Tuning a minibinder against a UspA domain

The target is a UspA domain-containing protein: MYKKILVAFDGSEPSRNALDHAVSIANKWKSELRILSVVPRVMMPVFPDEGFGAAPITAAQDMSDYQEKMKNIYAKSLQEAEEDIKEAFPDLKVSTYLMEGRPSGIIVEEAEKENADLIVIGSRGLGGITGWILGSTSRRVVESCTKPILVVKNPQ

The starting design is a 74-residue minibinder: SRAELLERLRRRIRRHGRSRFVFPAVSGGFQIYVYLRRDPEEEEEDEEEIERQVEEALEIFEALGDDFELVDDQ

Structure prediction before any mutation:
């Protein structure tokens, strides 16, 4: 029986579907559900002919303000999701975490730090008949993490 | 039945050998994948590990609901 379930959430439809599946599992197993959102650090796009720099930050204050806006958007979305879950499943033990960094790295680190028993993540579905191709974040988590992983894809 | 599902999962592990850590299924109109850790330093199969992985995968699928369908890899 799994005691701790970590689900990655970024407000996108795939992550909402993953969250719904994680909630269903956590409710059945009476697990603690931990909802992790990772705000990617925003770097200015590299202009290929601009030359110098691994990451061109041309307006550091504007990027800091933008990063704070993104953080607030993620925080609000995470809070709303937590409220909805607690309303629907008042006995479910839910906690939320907001972090900044590379999503795949943070997800793996937190799963290991918390000793999560299951990781639940979404992935974008691809058109066509194969249907089993993972998105970049979920692929990196699958490749790096030693914990059991459930990946949820929308049919497309 | 549960026994038939377990045998299908066992066949997947044996068929794929070292790549047995992915179990695809469809549930409620969603494509789902269960990925279980394979120790990259452990190169030998043993029966206890196979049974543990098969039971773990099935437990996860059963927690999703009764409407899942395993997908055979072809």

The binder's third strand pairs with the target's sheet through backbone hydrogen bonds to Ile149, Val151 and Lys153. Its second helix lies against target Tyr2, His21, Ile25 and Trp29. Structures and outcomes here all come from computation, with nothing measured. Each round changes the baseline, meaning the best design so far.

1. What is the net effect of leucine in place of Glu62? A predicted gain, and this becomes the baseline. The helix glutamate only grazes target Lys28, whereas the leucine hydrogen-bonds to it through the backbone. Since any residue has a backbone, a shift in how the helix sits may be responsible.

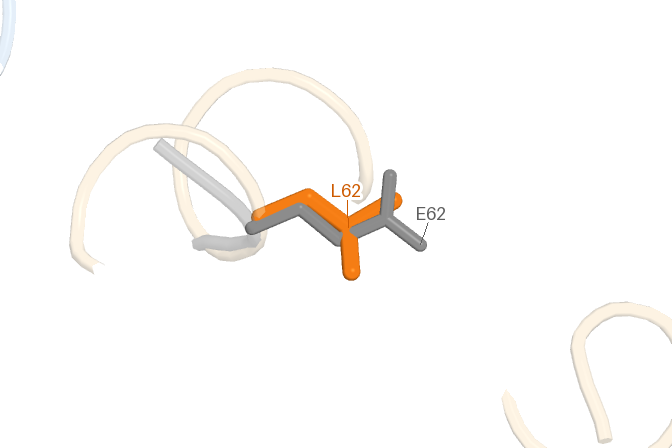
Leucine (orange) in place of Glu62 (gray), with no target residue, blue in these close-ups, near enough to draw. Throughout, dashed lines are the polar contacts of just the one model drawn; a bond that most other predictions lack is treated as absent in the text.

2. Do histidine in place of Phe30 and phenylalanine in place of Tyr35 reduce affinity? Yes, sharply, in the prediction. Both strand positions keep their partners, including target His21 and Val152 for the first and Val142 and Val151 for the second. The contacts do not explain the drop.

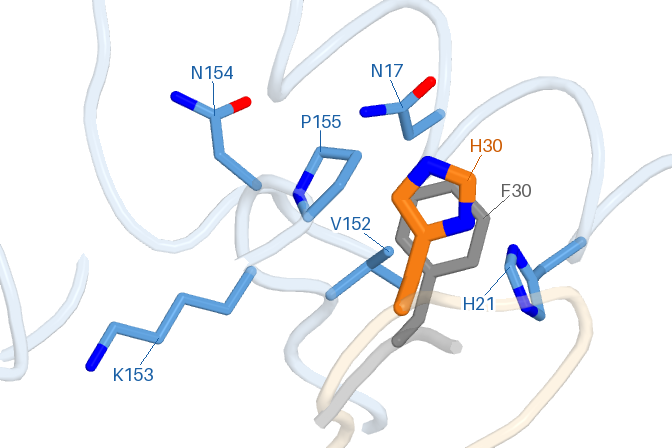
Histidine in place of Phe30, near target Asn17, His21 and Val152.

3. Is glycine in place of Ala63 worth keeping? No, predicted binding declines. Alanine's methyl group rests against target Ile25 and Trp29, while glycine offers just a backbone hydrogen bond to target Ser24. Losing that nonpolar contact may matter in this baseline.

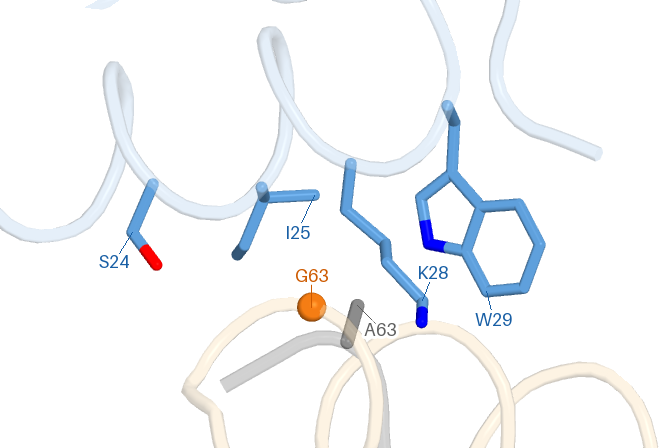
Glycine in place of Ala63, near target Ser24, Ile25 and Trp29.

4. How do lysine in place of Gly28 and valine in place of Ile32 affect binding? They boost it in the model, and both carry forward. The loop lysine brushes target His21 and Ser24, where glycine had no steady contact, and valine keeps the strand's contact with target Val152. Binder Ser27 gains a backbone hydrogen bond to target His21, though Leu62 loses its bond. Neither change can take sole credit.

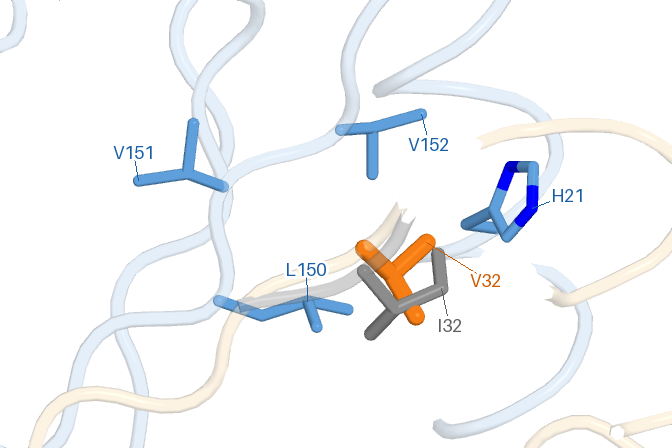
Valine in place of Ile32, near target Leu150 and Val152.

5. Does the design lose affinity with tyrosine in place of Pro24 and leucine in place of Lys28? Yes, predicted affinity falls. Neither new residue steadily touches the target, and the loop's light contact with target His21 and Ser24 disappears. The cost may be indirect, as binder Arg20 leaves target Ile149 and binder Phe30 leaves target Val152.

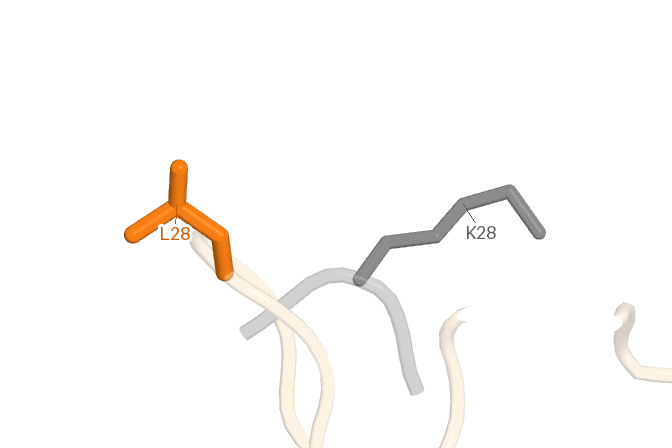
Leucine in place of binder Lys28, with the old binder overlaid on the new pose and no target residue near enough to draw.

6. What is the net effect of proline in place of Gln31, valine in place of Glu45 and arginine in place of Glu56? A computed gain, and all three join the baseline. Proline gives up a hydrogen bond to target Gln156 but nestles against target Lys153 and keeps the backbone bond to it, presumably through its carbonyl. Arginine hydrogen-bonds to target Tyr2 as glutamate did, and loop position 45 stays off the interface. Binder Tyr33 also gains a bond to the backbone of target Gly131. The credit cannot be divided.

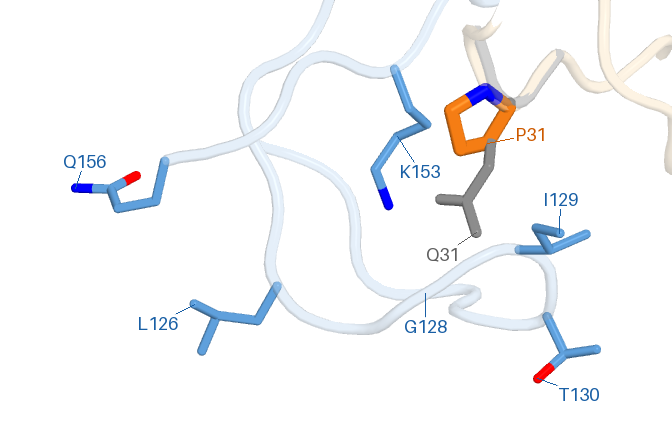
Proline in place of Gln31, near target Lys153 and Gln156.

7. Does lysine in place of Ala63 reduce affinity? Yes, the predicted loss is large. Alanine fits against target Ile25, Lys28 and Trp29, but lysine keeps only Trp29. A long, charged side chain probably suits this tight spot poorly, and binder Tyr33 and Arg56 lose hydrogen bonds too.

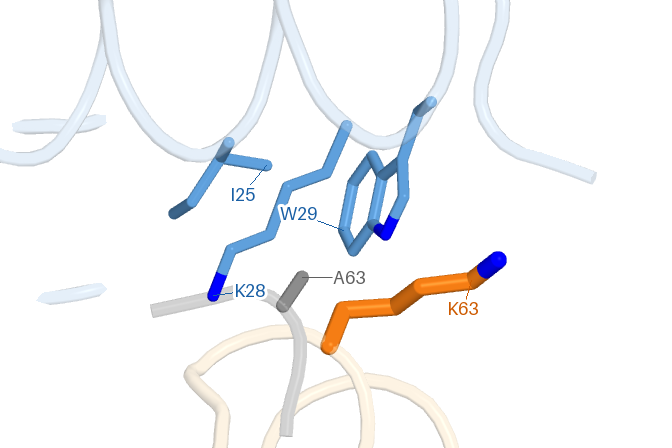
Lysine in place of Ala63, near target Ile25, Lys28 and Trp29.

8. Is glycine in place of Ala63 worth keeping on the current baseline? Not especially: predicted binding barely changes, so alanine stays. Glycine trades the methyl contacts for a backbone hydrogen bond with target Ile25. Set beside round 3, this suggests that the methyl's value depends on the surrounding design.

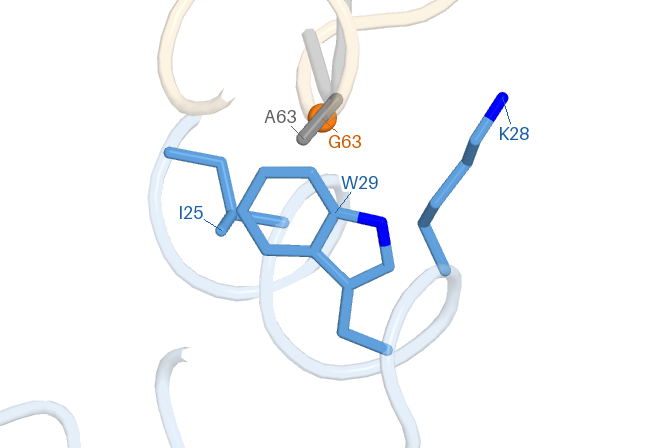
Glycine in place of Ala63, near target Ile25, Lys28 and Trp29.

9. How do leucine in place of Arg14, tyrosine in place of His16 and leucine in place of Val32 affect binding? They leave it about the same in the model, and are dropped. Tyrosine settles against target Val142 and hydrogen-bonds to target Glu143. Leu32 keeps target Val152 and swaps Leu150 for His21, while position 14 stays clear. Gains and losses may cancel.

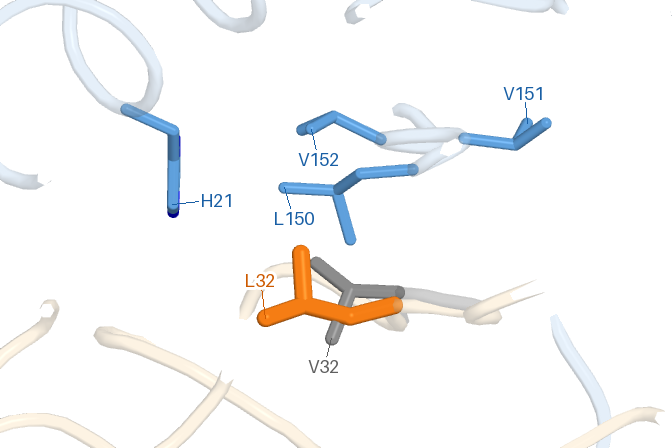
Leucine in place of Val32, near target His21, Leu150 and Val152.

10. Is affinity lost with leucine in place of Arg20, methionine in place of Pro31 and valine in place of Arg56? Yes, it is predicted to fall. Arg20, on the second strand, hydrogen-bonds to the backbone of target Val142, Cys145 and Lys147. Leucine's side chain cannot donate such bonds and merely touches Val142. Methionine keeps only the backbone bond to target Lys153, and valine exchanges the bond to target Tyr2 for contact with Pro148. Any of these could contribute.

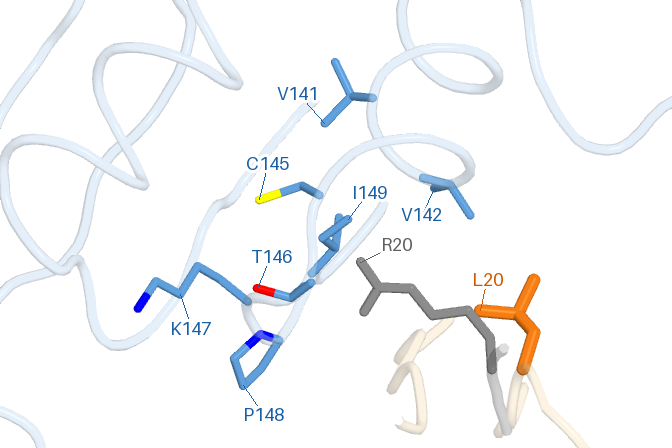
Leucine in place of Arg20, near target Val142, Cys145 and Lys147.

11. What is the net effect of alanine in place of Ser27, lysine in place of Arg52 and glycine in place of Ala63? Essentially none is predicted, so the baseline stands. Alanine loses serine's side-chain hydrogen bond to target His21 but keeps the backbone one. Position 52 makes no steady contact, and glycine again bonds to the backbone of target Ile25.

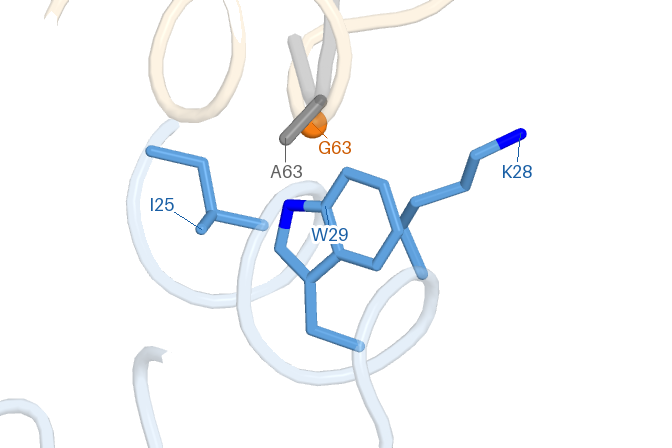
Glycine in place of Ala63, beside target Ile25, Lys28 and Trp29.

12. Does valine in place of Ile60 reduce affinity? Yes, in the model it does. Isoleucine reaches from the helix to target Tyr2 and Leu118, while the shorter valine touches Trp29 instead. Binder Arg20 also loses several contacts, which suggests that underfilling this hydrophobic patch disturbs the wider fit.

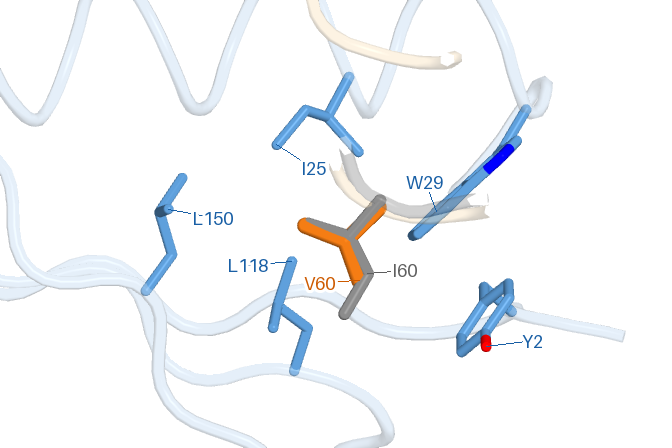
Valine in place of Ile60, near target Tyr2, Trp29 and Leu118.

13. Are phenylalanine in place of Tyr35 and valine in place of Phe68 worth keeping? No, predicted binding declines steeply. Phe35 keeps the old contacts and adds target Trp132 and Leu134, yet binder Arg20 loses much of its hold. Position 68, on the fourth strand, touches the target in neither form and may support the binder's fold. Both rounds that remove Tyr35's hydroxyl fare badly, but neither isolates it.

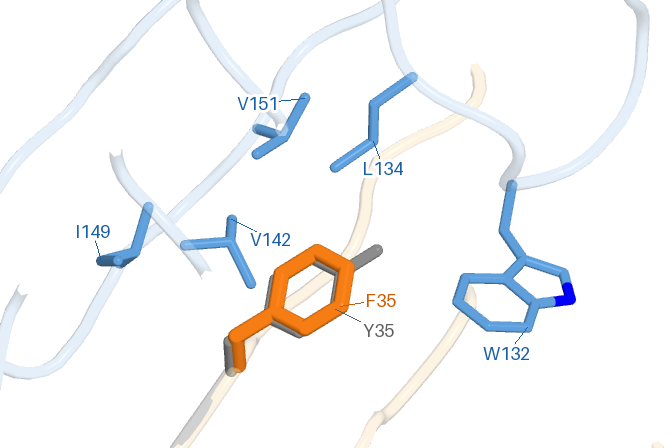
Phenylalanine in place of Tyr35, near target Trp132, Leu134, Val142 and Val151.

14. How do isoleucine in place of Arg14, leucine in place of Tyr33 and tyrosine in place of Leu64 affect binding? They erode it heavily in the prediction. Ile14 gains target Trp132, and Tyr64 keeps target His21 and Ile25. Leu33 preserves the strand pairing but loses tyrosine's hydrogen bonds to the backbone of target Ile129 and Gly131, a plausible cause.

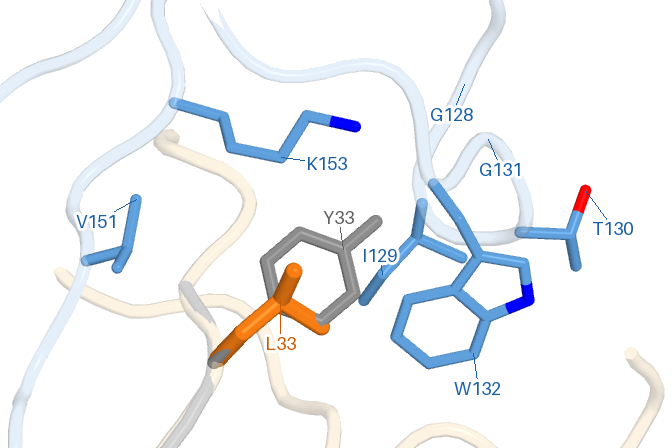
Leucine in place of Tyr33, near target Ile129, Gly131 and Trp132.

15. Is affinity lost with tyrosine in place of Phe30, histidine in place of Tyr33 and threonine in place of Val34? Yes, by a wide computed margin. Tyr30 adds a hydrogen bond to target Asn17, and position 34 still only skims target Ile149 and Leu150. His33 bonds to target Lys153 but no longer reaches the loop from Ile129 to Trp132. As in round 14, losing that loop is a likely factor.

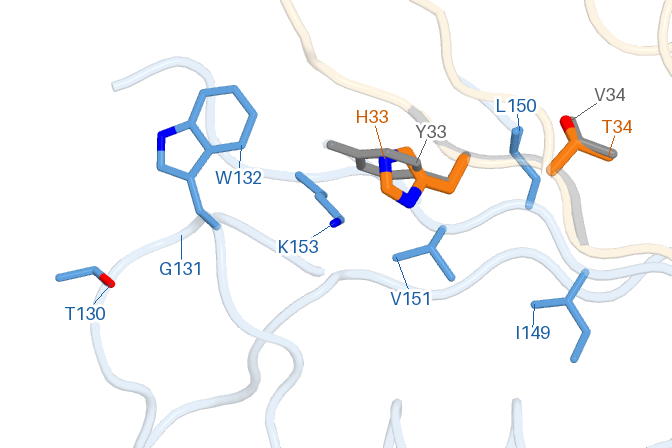
Histidine in place of Tyr33 and threonine in place of Val34, near target Trp132, Leu150 and Lys153.

16. What is the net effect of methionine in place of Arg14? Little or none is predicted, and arginine stays. Methionine reaches from the first strand to target Trp132, where arginine had no steady contact, while binder Arg56 loses its bond to target Tyr2. An added hydrophobic contact does not guarantee a gain.

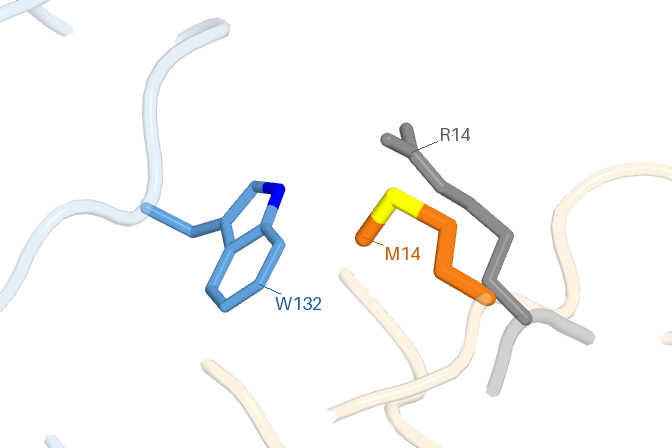
Methionine in place of Arg14, near target Trp132.

The best design comes from round 6 and carries Lys28, Pro31, Val32, Val45, Arg56 and Leu62. It is predicted to bind far better than the start, with a confidently modelled interface.

Its sequence is: SRAELLERLRRRIRRHGRSRFVFPAVSKGFPVYVYLRRDPEEEEVDEEEIERQVERALEIFLALGDDFELVDDQ

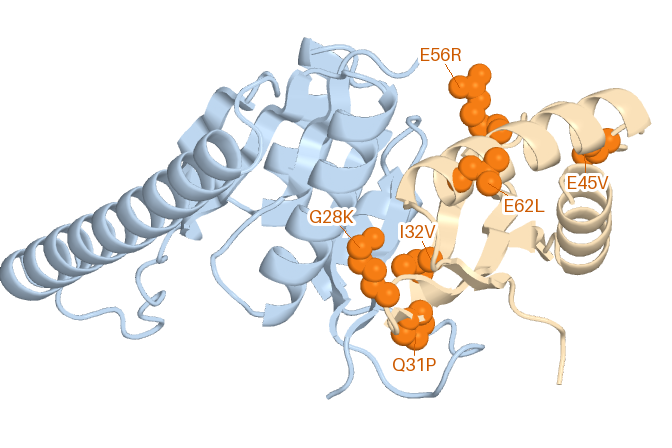
The final complex, with the target pale blue, the binder pale orange and side chains that differ from the start as orange spheres.

The predictions favor a strand paired with the target's sheet through binder positions 31, 33 and 35. They favor Phe30 and Val32 over target Val152, Tyr35 against target Val142 and Val151, and two side chains that hydrogen-bond to target backbone: Tyr33 at the Ile129 to Gly131 loop and Arg20 around Cys145. These preferences all rest on combined changes.

On the helix, single changes give firmer evidence: leucine over glutamate at 62, isoleucine over valine at 60 to reach target Tyr2 and Leu118, and a small residue at 63, preferably alanine, against target Ile25 and Trp29. The predictions discourage lysine at 63, shortening Ile60, and giving up Arg20, Tyr33 or Tyr35, even when the replacement brings new contacts.